User: An arginine juts from a loop beside a glycine and a histidine pair. It belongs to my target, immunity protein 35 of a polymorphic toxin system from Saccharothrix violaceirubra.

Target sequence: MTFDRKEYEEFVAAMIEDERPRMFAVLREYGECEDAEVVAWGFAWTGHATALLPGGNVLRSGSADRAARVLERGHHGPTRLVWMDHSA

Starting minibinder: MSEEEKYTLEIGIDEDGKPYLAVYNEDGEQLLRLTATKEIAKIVEELEDFDDLYLEINNEDHREKVRELIEKFKKEGGKAEDLVEEIIDILN

A model of the two together, with the target as the first chain:
Amino acid sequence: MTFDRKEYEEFVAAMIEDERPRMFAVLREYGECEDAEVVAWGFAWTGHATALLPGGNVLRSGSADRAARVLERGHHGPTRLVWMDHSA
Amino acid sequence: MSEEEKYTLEIGIDEDGKPYLAVYNEDGEQLLRLTATKEIAKIVEELEDFDDLYLEINNEDHREKVRELIEKFKKEGGKAEDLVEEIIDILN
Repeated sequence: MTFDRKEYEEFVAAMIEDERPRMFAVLREYGECEDAEVVAWGFAWTGHATALLPGGNVLRSGSADRAARVLERGHHGPTRLVWMDHSA
Repeated sequence: MSEEEKYTLEIGIDEDGKPYLAVYNEDGEQLLRLTATKEIAKIVEELEDFDDLYLEINNEDHREKVRELIEKFKKEGGKAEDLVEEIIDILN
């Protein structure tokens, strides 16, 4: 009787897990442990990533790492890629 | 139409295998295209994996600054690398 619902829930959970991207942030750091700010939030799939910048701009690249490297260009300081799903 | 006003900066490899940089306005009109130069090839190499890069410039103030920057570049010339750096500065 509840068997349909349970099977459906398992199907949906597996689909979501199979399709789930990794969420990341790009952090800009100032000085040596002095200050930092989040300059982008994004999601990465195999072979592509999308990062959202403050102000509504969007950066699309092949990876989260490339997105972080692009954001280091110009007069800005170094960036660090931070994954939201780290176990530690 | 006006709700999807964006500029697009593209840096990558075209269908002929040549590096390019292009900027398009909200109507899809090409504001700038640079191809097959040593500077563009260097920019693509510095991004380390030669995947296409796309920047959607949705912020109205940033679009205005980028338009002015493109017009200045066309009139006065300059290095493509510097243009890319200045665009990134506007978006950050």

How do they meet?

Model: That arginine, R73, forms salt bridges with binder E46 and E85. The binder's fourth strand pairs with target V58 and R60, while its first helix rests against target R66 and V70. All structures and binding outcomes here are predictions from modeled interfaces, not measurements.

User: What about D52T + E81F + E85K + L91G in the binder? E85 touches target G74 as well as R73. D52 grazes target R60, S61, G62 and R66, E81 grazes R73, and L91 grazes target L53 and N57.

Model: Predicted affinity decreases. F81 and K85 make no lasting contact, T52 stays peripheral, and G91's backbone hydrogen-bonds to target N57. Removing acids and adding a positive charge near R73 may be responsible, though no mutation is isolated.

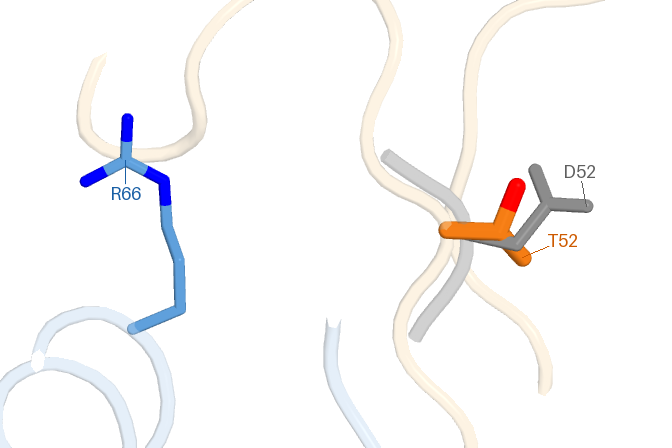
D52->T near target R66, with the old side chain gray, the new one orange and the target blue. Here and below, any dashes link polar atoms that lie close in one sampled model; the text counts only contacts that most of the models share.

User: And D89->S? This third-helix aspartate touches target G74 and hydrogen-bonds to H75 and H76.

Model: It ranks about the same, so the start remains the current lead. Serine gives up the histidines but bonds to the G74 backbone, which may compensate.

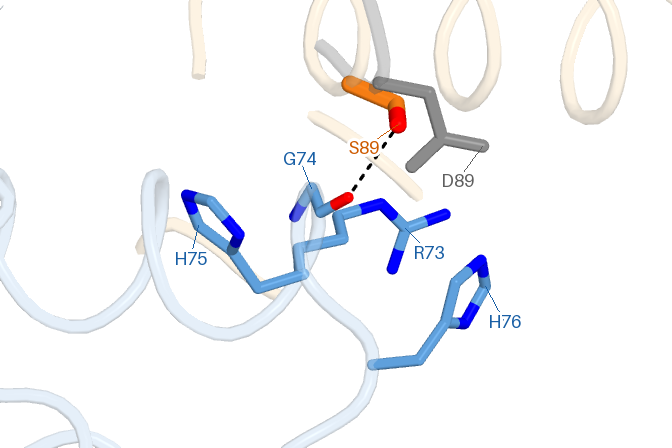
D89->S with target R73, G74, H75 and H76.

User: In the first helix, L47 leans on target R66 and V70. What does L47->F do?

Model: Predicted affinity holds steady. The ring touches target V70 and R73, apparently trading one greasy contact for another.

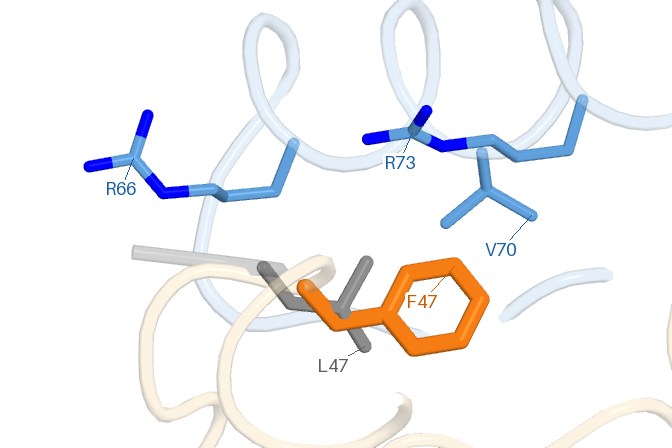
L47->F with target R66, V70 and R73.

User: How about Q30->A, in a loop with no lasting target contact?

Model: This design scores above the start and becomes the current lead. Alanine makes no contact either, and binder L47 and L53 lose touch with target R66 and S61, respectively. The contacts don't explain the gain.

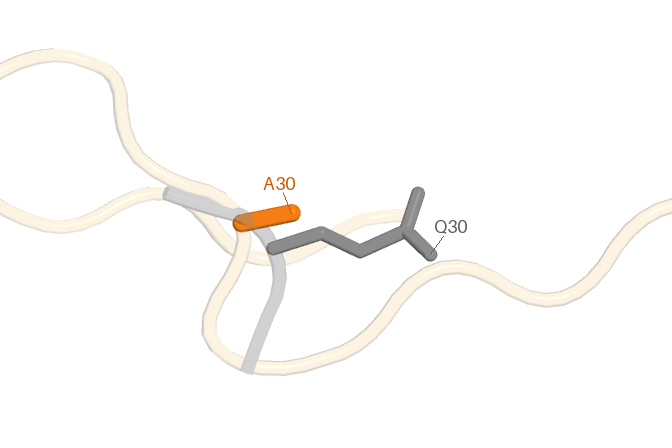
Q30->A, with no target residue near enough to draw.

User: On the fourth strand, E56 lies against target V58 and pairs with its backbone. What about E56->Q?

Model: It is computed to be unfavorable. Glutamine keeps both interactions. Lost attraction to target R60 is conceivable, but the current lead's model shows no salt bridge there, so the cause is unclear.

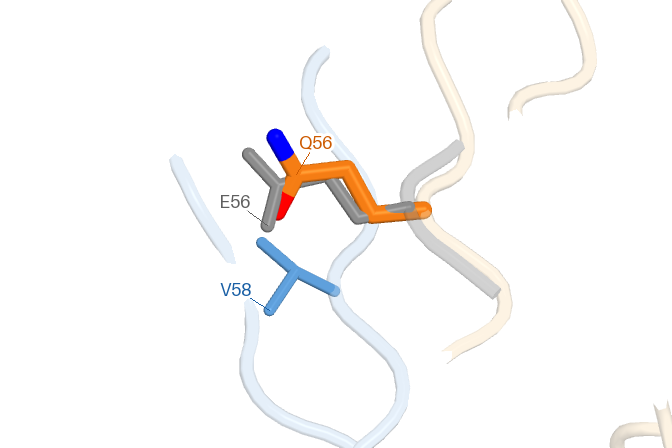
E56->Q beside target V58.

User: The binder's last residue, N92, touches target H76 and hydrogen-bonds to the L71 backbone. And N92->K?

Model: Lysine is predicted to weaken binding. It loses both contacts and sits near target R28, where like charges probably repel.

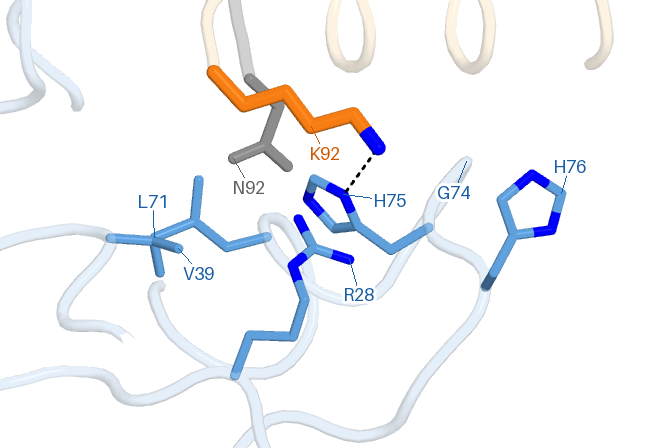
N92->K with target R28, V39, L71 and G74 to H76.

User: What about L53->V, where the binder's strand meets target L59 and V70?

Model: The ranking is essentially unchanged. Valine keeps V70 and exchanges L59 for target R66, while binder I88 leaves V70. A smaller hydrophobic residue seems adequate.

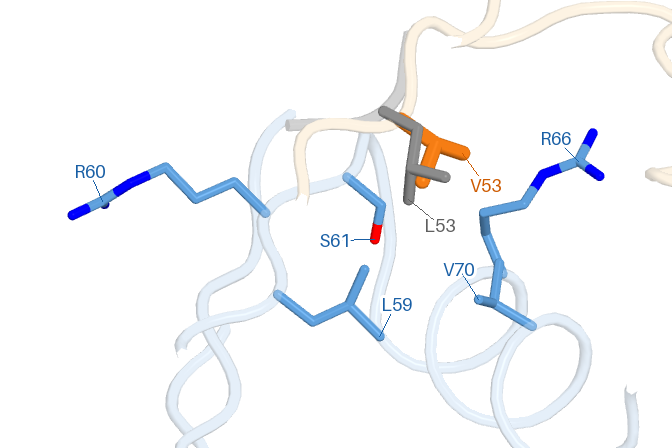
L53->V with target L59, R60, S61, R66 and V70.

User: Consider L55->I + E85->D + N92->Q. L55 rests on target L59, E85 bridges to R73, and N92 meets L71 and H76.

Model: Predicted affinity increases, and all three carry forward. I55 keeps L59, and D85 keeps the bridge while touching target G74. Q92 retains its predecessor's contacts, nestles against L71 and hydrogen-bonds to target R28. Binder D49 also gains a salt bridge to target R66. A longer neutral amide plausibly suits R28, but the credit can't be divided.

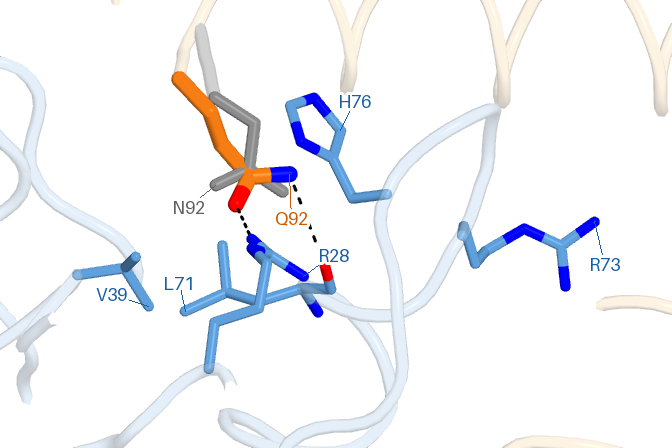
N92->Q with target R28, V39, L71, R73 and H76.

User: E48, in the first helix, has no stable contact. How does E48->Q fare?

Model: It scores level with the current lead. Its backbone bonds to target R66, and binder D49 reaches target G62 and S63, but binder L47 and D51 lose R66. These shifts may cancel.

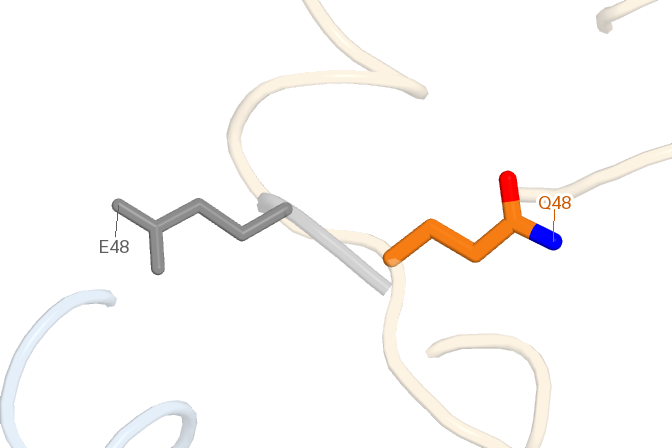
E48->Q, with the old binder overlaid on the new pose and no target residue near enough to draw.

User: And E48->A, replacing that same noncontacting glutamate?

Model: Alanine ranks better and joins the current lead, though it only brushes target R66. Binder E46's backbone now bonds to R66 as D51's lets go, L47 shifts from R66 to R73, and I88 also meets R73. Since glutamine removes the charge without benefit, alanine's small size or helix preference may matter.

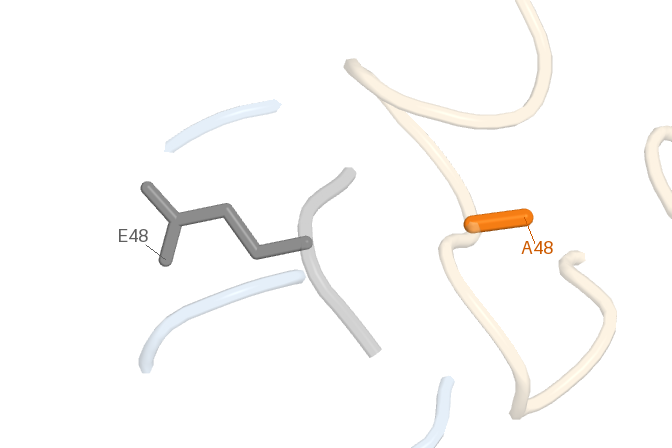
E48->A, with the old binder overlaid on the new pose and no target residue near enough to draw.

User: E56 now bridges to target R60 besides pairing with V58. What does E56->Q do here?

Model: Predicted binding is about the same. The bridge disappears while the V58 contacts persist, suggesting the charge is dispensable in this design.

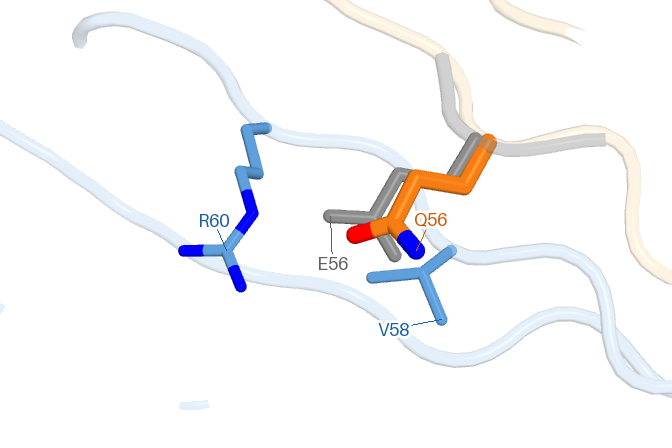
E56->Q with target V58 and R60.

User: What about E46->D? This helical glutamate bridges to target R73, and its backbone bonds to R66.

Model: It ranks alongside the current lead. The shorter acid keeps only the backbone bond. Binder E81 and D85 also bridge to R73 in the current lead, perhaps making E46's bridge redundant.

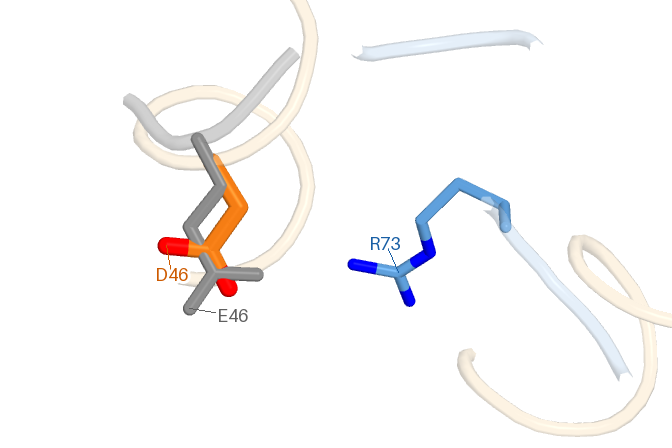
E46->D near target R73.

User: And E4->D, in the opening loop, without a lasting target contact?

Model: Predicted affinity stays put. Aspartate keeps the charge and likewise makes no contact.

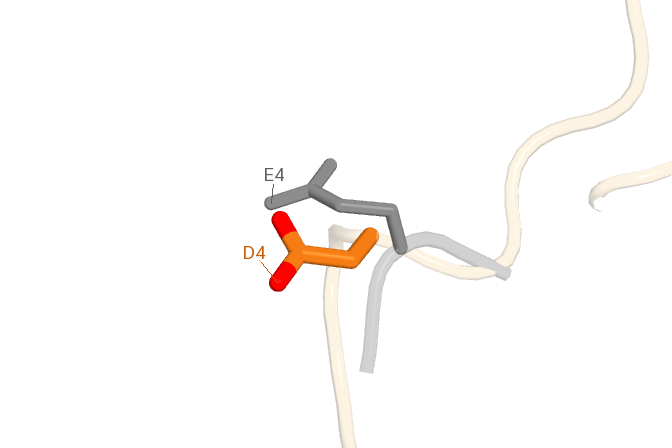
E4->D, with no target residue near enough to draw.

User: Take L47->E + I55->Y + D85->V. L47 touches target R73, I55 touches L59, and D85 bridges to R73 and bonds to the G74 backbone.

Model: The combination scores below the current lead. E47 makes no stable contact, Y55 spreads across target L53, L59 and V70, and V85 touches G74 and H75. Binder E39 and I43 reach R73, but the salt bridges from binder D49, E81 and position 85 vanish, as does Q92's bond to target R28. Those polar losses may outweigh the added packing, with no single mutation clearly responsible.

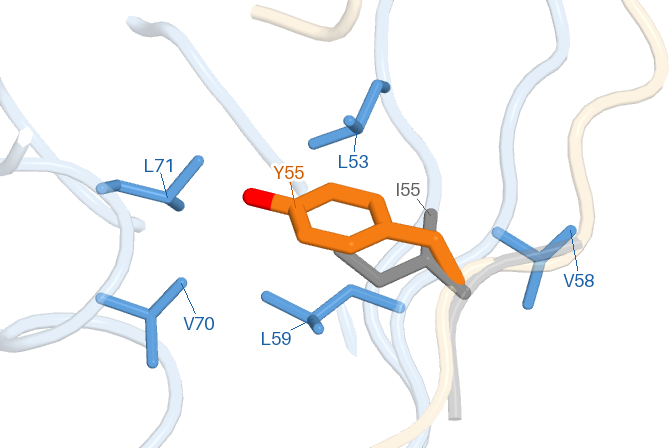
I55->Y with target L53, V58, L59, V70 and L71.

User: Binder L53 now touches target L59, S61 and V70. How does L53->V do in this setting?

Model: It is computed to be neutral. Valine holds only V70, which may be the contact that matters.

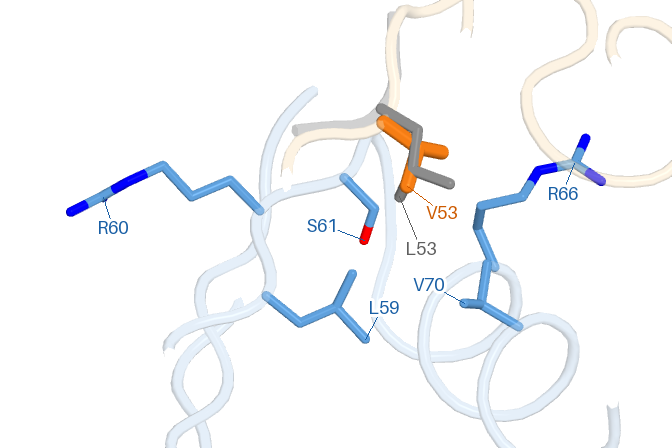
L53->V with target L59, R60, S61, R66 and V70.

User: What about E3->N + D49->G + D52->P + L91->S? In the loops, E3 has no stable contact, D49 bridges to target R66, and D52 skims R60, S61 and G62. Helical L91 bonds to target N57 through its backbone.

Model: Together they are predicted to strengthen binding and enter the current lead. G49 loses the bridge, while N3, P52 and S91 behave much like their predecessors. Binder E45's backbone gains a bond to R66, and I88 meets target V70. Glycine and proline might reshape the loop before the fourth strand, but that is conjecture with four simultaneous mutations.

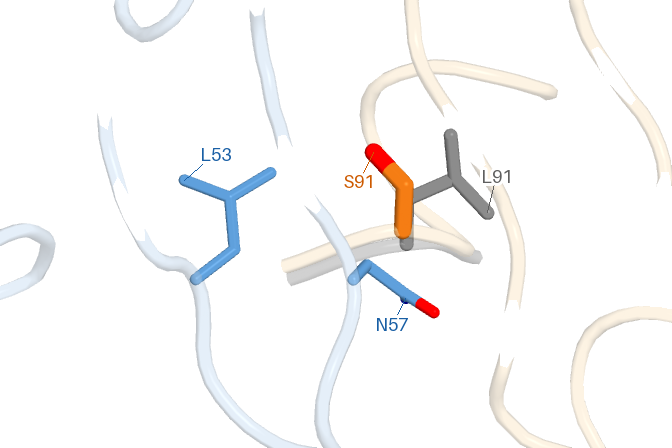
L91->S with target L53 and N57.

User: And E56->Q on this background, where E56 still engages target V58 and R60?

Model: There is no clear change in predicted affinity. Glutamine keeps only the backbone pairing with V58, while binder E45 and L47 lose target R66 and V70, respectively. Again, the R60 bridge seems optional.

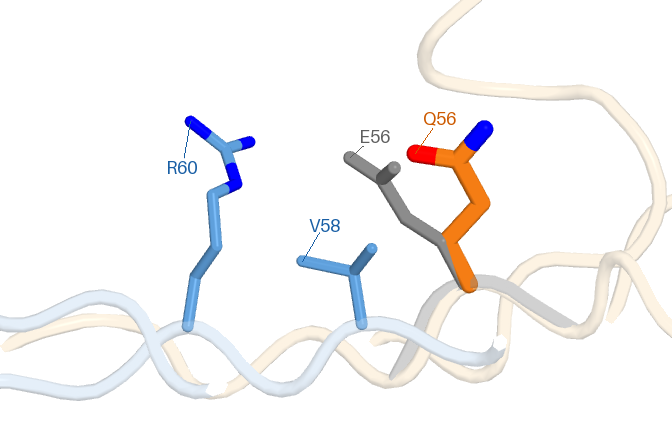
E56->Q with target V58 and R60.

User: How about E45->K + E46->D + L53->V? Both glutamates' backbones bond to target R66, E46 bridges to R73, and L53 touches L59, S61 and V70.

Model: The design ranks about even, so none is kept. K45 only grazes R66, D46 keeps just its backbone bond, and V53 retains S61 and V70. The lost contacts appear expendable.

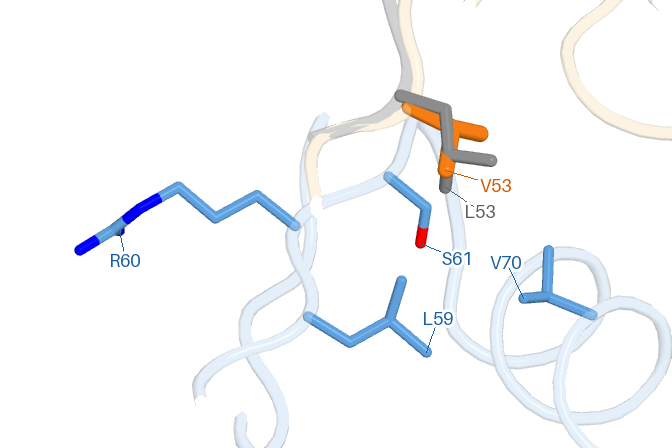
L53->V with target L59, R60, S61 and V70.

User: Which design is best overall?

Model: The one combining E3->N + Q30->A + E48->A + D49->G + D52->P + L55->I + E85->D + L91->S + N92->Q. It ranks far better than the start, with a confidently predicted interface.

Final sequence: MSNEEKYTLEIGIDEDGKPYLAVYNEDGEALLRLTATKEIAKIVEELAGFDPLYIEINNEDHREKVRELIEKFKKEGGKAEDLVDEIIDISQ

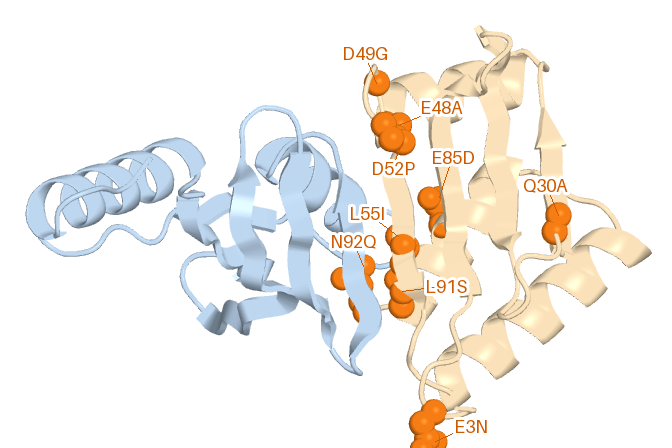
The final complex, with the target pale blue, the binder pale orange and side chains that differ from the start as orange spheres.

User: What does this target want from a binder?

Model: The predictions favor a strand whose positions 54 and 56 pair with the backbone of target R60 and V58, followed by binder N58, N59 and H62 hydrogen-bonding around target G55 to N57. Hydrophobic side chains at binder 47, 53, 55 and 88 cover target L59, V70 and R73. Phenylalanine is tolerated at 47 and valine at 53. Glutamate is the safer choice at 56, since glutamine ties twice and loses once.

Near target R73, the predictions favor acids, particularly at binder 85, although both designs lacking that acid carry other mutations. Binder 89 accepts aspartate or serine beside the target's histidine loop, and a neutral amide at 92 suits target R28, L71 and H76. Alanine is favored at 30 and 48, despite making little or no contact.

The predictions argue against lysine at 92, and against combinations that strip acids from around R73, even when they add hydrophobic contact.